# A nanobody interface with ribosomal protein bL21

The target is bL21, a protein of the large ribosomal subunit, here from Bacillota. The binding site covers several β-strands and neighbouring loops, and offers hydrophobic side chains, polar groups and accessible backbone.

The target sequence is: MYAIIETGGKQYKVQEGDVLKVEKLKADVDSVVKIDKVLAISSDDGFVVGKPYVDGAYVEAKVLEHAKDKKIIVFTYKSKTGYHRKLGHRQWYTKIQITKIAK

The starting binder, a nanobody (VHH) of 123 residues, is: EVQLLESGGGEVQPGGSLRLSCAASGFTVSDSFMSWYRQAPGKQREWVSVISPFGVTMYAESVKGRFTISRDNAKNTLYLQMSSLRAEDTAVYYCAKYDVDGPGQEVRDPDYWGQGTLVTVKP

In silico complex, binder last:
């Protein structure tokens, strides 16, 4: 069983047991969150699309950690002194494990 | 008026490749969930693949890793690239669109279907 969920303005394909990084959630580590913005479900019975969300569907996920991604955007610029510098850019994420997909 | 016109079906040898096309009109392909279905002789129609408006793709387990759904928004066309074809892939393939504006809270069966294109994988 797979689902397409929406959280933090982004969409993710998930199944039970998946570990993925999502936009930061405001839930504590080790808590279970409920994501009820389920756009579609694929199962043995076929494929279902919501209007816009599949009514009564939800995903439970255990919060594993909150951290910053390590993204480094290298800017090379010339100053009158010839100096250049490296700028880091990091985005917060929440790592979750999908524990249940229910409809 | 929504119309879906499939093409690209034909005969192919095992292990071969085909690319199916679905020219759409009456709506914008990138605004909809779009699917491919297939129906083998004597079997029920089965879901093959979907692409969401945001480009998220899903596949039936039987075709995962062999088939790729895609679209060309400039041509308003949905594609199914099939590779490593097997005899069990022989079926009529249908392009399908879900109508999320209709009544109800969800859509289990697509509301619009093409006429289908036959794919035959020789034994």
């Amino acid at each position: 069983m797979y689902a397409i969920i929406e959280t933090g303005g982004k969409q993710y394909k998930v199944q039970e047991g998946d570990v993925l990084k999502v936009e930061k959630l405001k839930a504590d580590v080790d808590s279970v969150v409920k994501i009820d913005k389920v756009l579609a479900i694929s199962s043995d019975d076929g494929f279902v699309v919501g209007k816009p969300y599949v009514d009564g569907a939800y995903v439970e996920a255990k919060v594993l950690e909150h951290a910053k991604d390590k993204k480094i955007i290298v800017f090379t610029y010339k100053s009158k002194t010839g100096y250049h510098r490296k700028l880091g850019h990091r985005q917060w994420y929440t790592k979750i494990q999908i524990t249940k997909i229910a409809k | 008026e929504v119309q879906l016109l499939e093409s690209g079906g034909g005969e192919v040898q095992p292990g071969g490749s085909l690319r199916l096309s679905c020219a759409a009109s009456g709506f914008t392909v990138s605004d909809s969930f779009m699917s491919w279905y297939r129906q083998a002789p004597g079997k029920q129609r089965e879901w093959v693949s979907v692409i969401s408006p945001f480009g998220v793709t899903m596949y039936a387990e039987s075709v995962k890793g062999r088939f790729t759904i895609s679209r060309d928004n400039a041509k308003n066309t949905l594609y199914l690239q099939m590779s490593s074809l097997r005899a069990e892939d022989t079926a009529v393939y249908y392009c399908a669109k879900y109508d999320v504006d209709g009544p109800g809270q969800e859509v289990r069966d697509p509301d619009y279907w093409g006429q289908g294109t036959l794919v035959t994988v020789k034994p």

Residues are numbered sequentially along each chain, without an antibody numbering scheme. All structures and binding effects here are computed predictions, not experimental findings. Each trial edits the best binder so far, called the parent sequence, and is compared with it.

## Around target Phe47 and Val49

Were the binder to take on Tyr98→Thr + Gly102→Ala, the predicted result would be a loss of binding. Both positions lie in CDR3, the third binding loop, where Tyr98 rests against target Phe47 and Val49, and the Gly102 backbone hydrogen-bonds to target Lys51. The variant has no reliably modelled pose. Threonine may be too small to cover this hydrophobic surface, although either edit could be responsible.

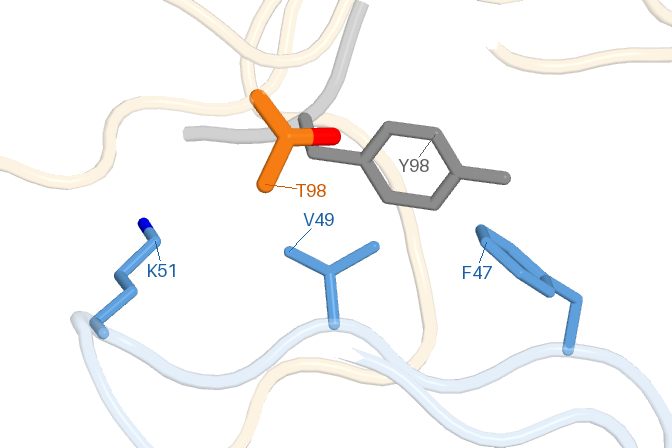
Tyr98→Thr is shown with the old side chain in gray, the new one in orange, and target Phe47, Val49 and Lys51 in blue. Here and below, any dashes link polar atoms that lie close in one sampled model; the text counts only contacts that most of the models share.

Relative to the parent sequence, Tyr98→Lys is predicted to strongly disfavor complex formation. Lysine replaces the ring that covers target Phe47 and Val49 with a flexible, charged chain. No dependable pose emerges, but a charge is probably costly to bury on this nonpolar patch.

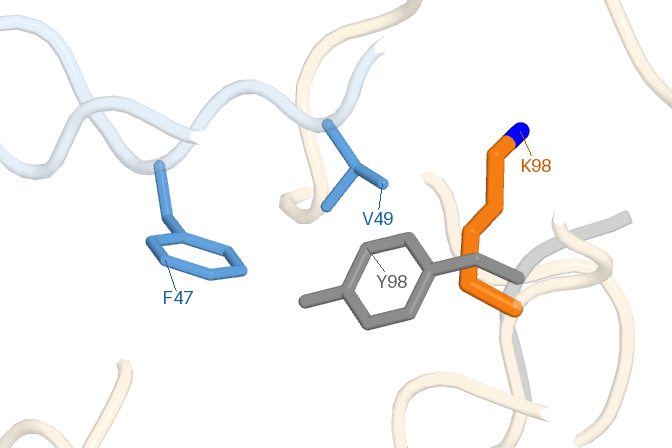
Tyr98→Lys is shown beside target Phe47 and Val49.

The computed outcome of Met58→Gln + Glu106→Val is a much less stable complex. In the parent sequence, Met58 of CDR2 lies against target Ile4, Lys13, Ser42 and Phe47, while Glu106 of CDR3 touches target Val48 and forms a salt bridge with target Lys103. The variant cannot be placed with confidence. One edit adds polarity to a largely hydrophobic contact and the other removes a paired charge, so both may contribute.

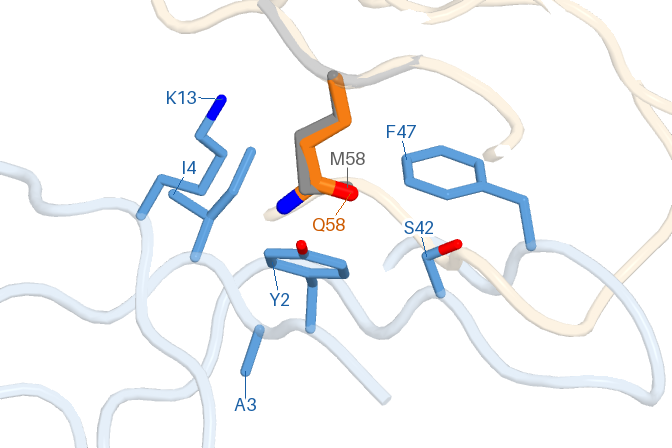
Met58→Gln is overlaid on the parent pose, near target Ile4, Lys13, Ser42 and Phe47.

By the model's reckoning, the Phe33→Arg + Thr57→Asp variant is a far weaker binder than the parent sequence. Phe33 of CDR1 meets target Ala40, Phe47 and Val49, and the backbone of Thr57 in CDR2 bonds to target Lys13. The new contacts are uncertain. Arginine seems ill suited to such nonpolar neighbours, but its effect cannot be separated from that of aspartate. The starting design remains the parent sequence.

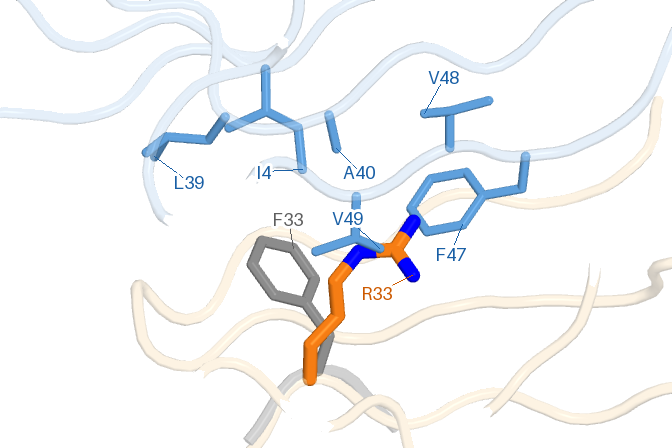
Phe33→Arg is overlaid on the parent pose, near target Leu39, Ala40, Phe47 and Val49.

## CDR2 and the strand bearing target Gln11

In the Phe54→Met variant, predicted binding is much stronger than in the parent sequence. Phenylalanine leans on target Gln11, whereas methionine contacts both Lys10 and Gln11 and bonds to the latter through its backbone. Binder Ser52 and Val56 also gain contacts with Gln11, and binder Phe33 reaches target Leu39, although the bond from Thr57 to target Lys13 disappears. A flexible, unbranched chain apparently lets the loop settle against the strand. The edit is carried forward.

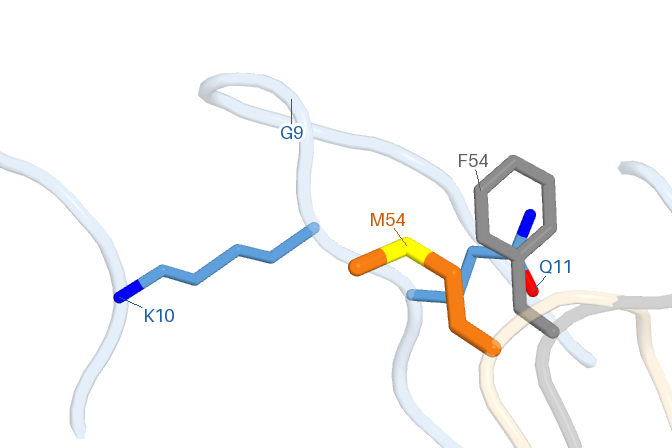
Phe54→Met is shown with target Gly9, Lys10 and Gln11.

Were the binder to adopt Val50→Ile + Val56→Ala, a large loss of binding would be expected. Within CDR2, Val50 contacts target Phe47, and Val56 sits against target Ile4, Gln11, Tyr12 and Lys13. Without a trustworthy pose for the variant, crowding by isoleucine and a gap left by alanine are both plausible causes. The valines stay.

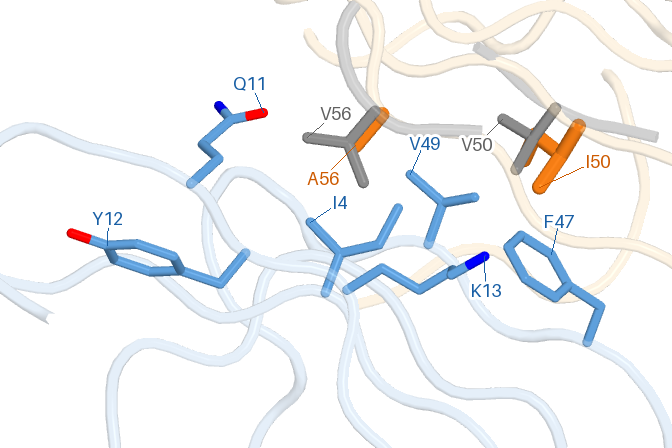
Val50→Ile + Val56→Ala is shown with target Ile4, Gln11, Tyr12, Lys13 and Phe47.

Relative to the parent sequence, Met54→Tyr appears in the model to greatly disfavor complex formation. Tyrosine touches target Gln11 and Leu39 but gives up the Lys10 contact and the backbone bond to Gln11. The contacts that binder Phe33, Ser52 and Val56 gained with methionine vanish, and the Thr57 bond returns. This resemblance to the phenylalanine arrangement suggests that an aromatic ring hinders seating of the loop. Met54 is retained.

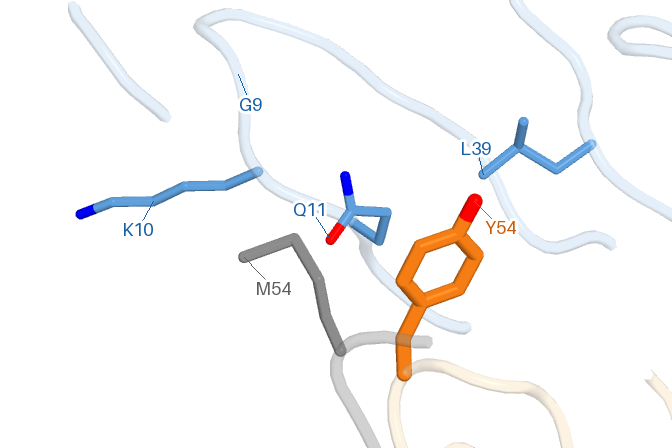
Met54→Tyr is shown with target Gly9, Lys10, Gln11 and Leu39.

## CDR3 along target Val49 to Asp55

The predicted outcome of Gln105→Gly + Val107→Thr is a more stable complex. Both positions keep their backbone-to-backbone hydrogen bonds, to target Lys51 and Val49 respectively. Gly105 exchanges packing against target Asp55 for a backbone hydrogen bond to it, while Thr107 still rests on Lys51 but no longer packs against Val49. Glycine's conformational freedom or threonine's polarity may suit this stretch of paired backbone. Both edits enter the parent sequence.

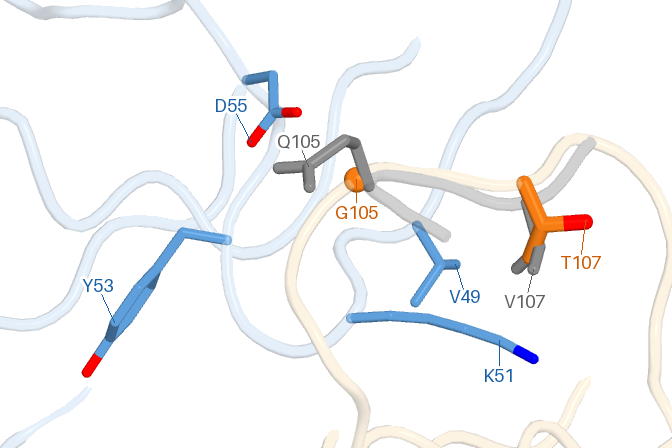
Gln105→Gly + Val107→Thr is shown with target Val49, Lys51, Tyr53 and Asp55.

The model rates the Pro53→Asn + Val100→Gln variant a stronger binder than the parent sequence. Both original residues only graze the target. Asn53 in CDR2 now hydrogen-bonds to target Gln11, and Gln100 in CDR3 lies against target Val49 and bonds to the backbone of Gly50. These amide contacts may outweigh the loss of the Met54 backbone bond and of packing by binder Phe33 and Glu106 against target Val49 and Val48, respectively. The pair is carried forward.

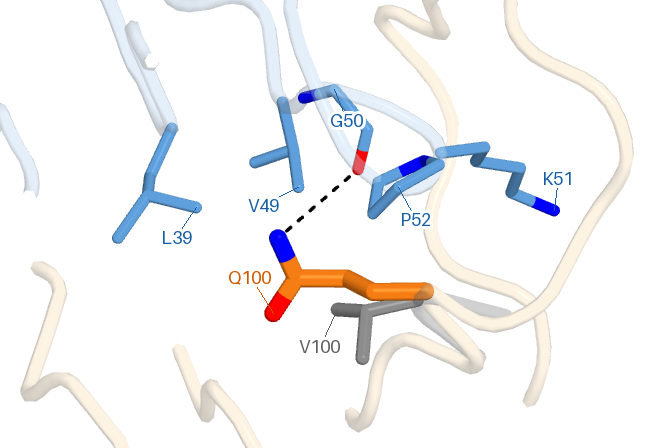
Val100→Gln is shown with target Val49, Gly50, Lys51 and Pro52.

In the Asp99→Gln + Glu106→Asp variant, modelled binding is about as strong as in the parent sequence. Position 99 loses its backbone bond to target Lys51. The shorter Asp106 keeps contact with target Val54 and adds Val48, but forfeits the Lys103 salt bridge. It also bonds to the backbone of target Asp55, close to that residue's like charge, while binder Phe33 regains target Val49. Gains and losses seem to cancel, and neither edit is kept.

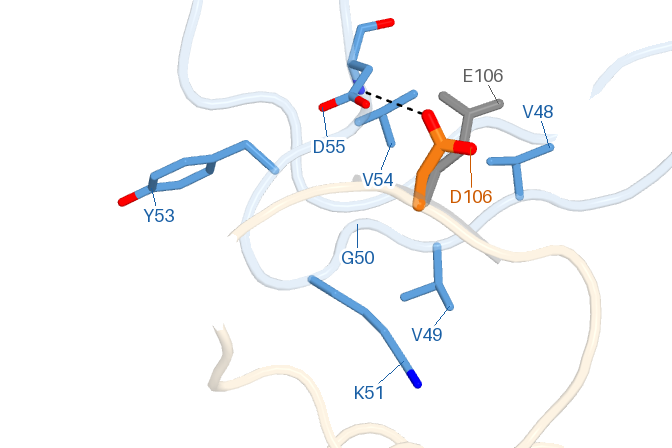
Glu106→Asp is shown with target Val48, Val54, Asp55 and their neighbours.

## The side chains facing target Phe47

Were the binder to carry Tyr98→Arg, the computed result would be a severe loss of binding. Arginine keeps contact with target Val49 but loses Phe47. Elsewhere in CDR3, Asp99 and Arg108 lose hydrogen bonds to target Lys51 and Asp45, and Gln100 no longer packs against Val49. Together with the lysine variant, this suggests that the tyrosine ring both covers the patch and supports the loop.

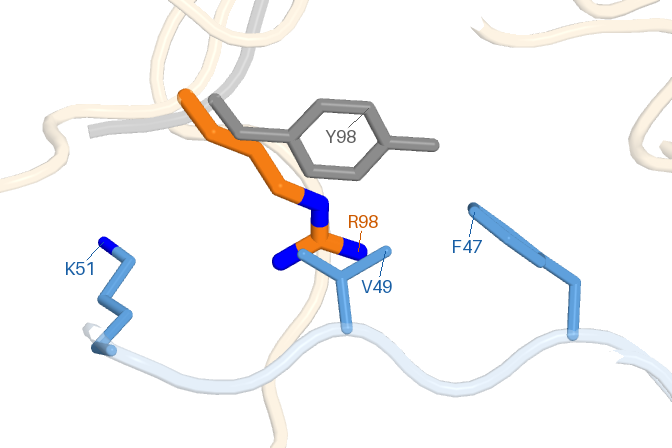
Tyr98→Arg is shown with target Phe47, Val49 and Lys51.

Compared with the parent sequence, Val50→Glu + Asn53→Ser is expected to sharply disfavor complex formation. Val50 sits against target Phe47 and Asn53 bonds to target Gln11, but their replacements cannot be reliably located. Burying a carboxylate beside Phe47 is a likely penalty, and serine may also be too short to reach Gln11. The parent sequence stands.

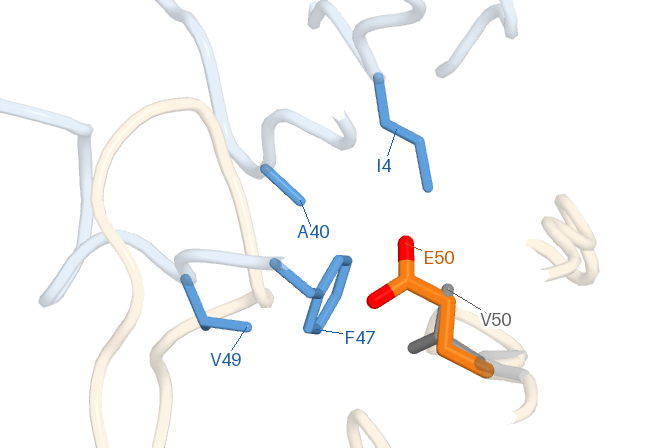
Val50→Glu is overlaid on the parent pose, near target Ile4, Ala40, Phe47 and Val49.

## Loop contacts near target Gly9 and Lys51

The predicted outcome of Met54→Gln + Gly102→Asp is a complex of essentially unchanged stability. Gln54 preserves the packing against target Lys10 and Gln11 and adds hydrogen bonds to the backbone of Gly9 and Gln11. Position 102 only brushes target Lys51 and Pro52 in either form. Glutamine probably stands in for methionine through its similar shape, with the new bonds perhaps just repaying the cost of shedding water. Neither edit is adopted.

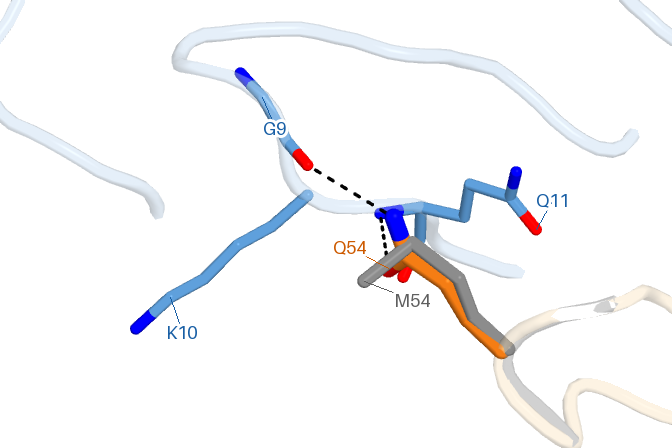
Met54→Gln is shown with target Gly9, Lys10 and Gln11.

By the model's estimate, the Gln100→Gly variant binds about as well as the parent sequence. Glycine loses the contact with target Val49 and the bond to Gly50, and merely skims Lys51 and Pro52. The contacts do not explain this tolerance, which suggests that the glutamine side chain is dispensable. Gln100 nevertheless stays.

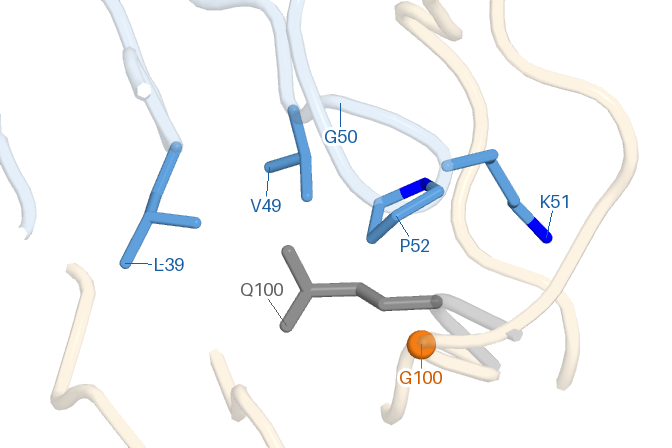
Gln100→Gly is shown with target Val49, Gly50, Lys51 and Pro52.

In the Gly104→Pro variant, the computed association is about as strong as in the parent sequence. Proline, which restricts the backbone and lacks an amide hydrogen, loses glycine's backbone bond to target Lys51 and makes only marginal contact there. New packing between framework Lys64 of the binder and target Tyr2 may compensate. The edit is not carried forward.

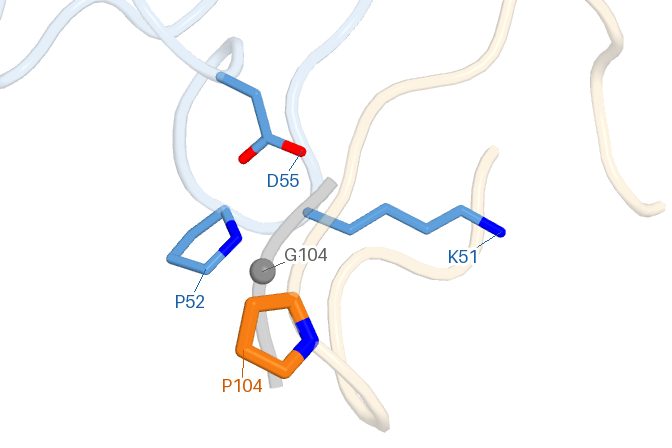
Gly104→Pro is shown with target Lys51, Pro52 and Asp55.

Were the binder to take on Phe33→Tyr + Gly105→Leu, predicted binding would weaken. Tyr33 keeps target Leu39 and adds Val49. Leu105 retains the backbone bond to target Lys51 but trades the bond to Asp55 for packing. Binder Glu106 gains contacts with target Val48 and Asp55, whereas Gln100 loses its packing against Val49 and Gly104 its bond to Lys51. Leucine's bulk may disturb the backbone pairing, though the added hydroxyl at position 33 could also matter. Neither edit is kept.

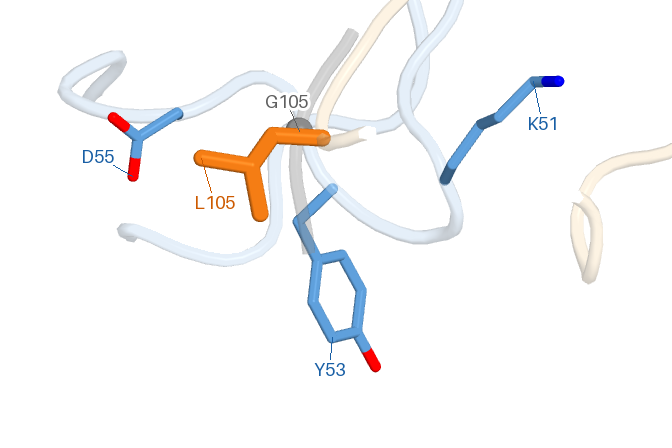
Gly105→Leu is shown with target Lys51, Tyr53 and Asp55.

## The interface as a whole

The best design carries Pro53→Asn + Phe54→Met + Val100→Gln + Gln105→Gly + Val107→Thr and is predicted to bind far better than the starting design.

Its sequence is: EVQLLESGGGEVQPGGSLRLSCAASGFTVSDSFMSWYRQAPGKQREWVSVISNMGVTMYAESVKGRFTISRDNAKNTLYLQMSSLRAEDTAVYYCAKYDQDGPGGETRDPDYWGQGTLVTVKP

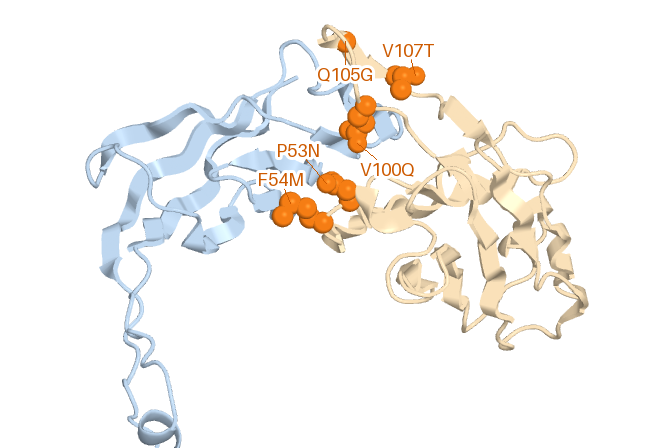
The final complex is shown with the target in pale blue, the binder in pale orange, and side chains that differ from the start as orange spheres.

The predictions favor a binder that covers target Phe47 and its neighbours with aromatic or nonpolar side chains: Tyr98, Val50, Met58 and framework Trp47, with Phe33 against target Leu39. The evidence is most direct for Tyr98, since Trp47 is never varied and the others change only in pairs.

At target Lys10 and Gln11, they favor a flexible, unbranched side chain at binder position 54, methionine or apparently glutamine, alongside the hydrogen-bonding Ser52 and Asn53 and the packing of Val56. Along target Val49 to Asp55, they favor backbone pairing through Gly105 and Thr107, while binder positions 100, 102 and 104 appear more tolerant.

The changes to avoid, on these predictions, are charges facing the Phe47 patch, aromatic rings at position 54 and, less certainly, bulk at position 105.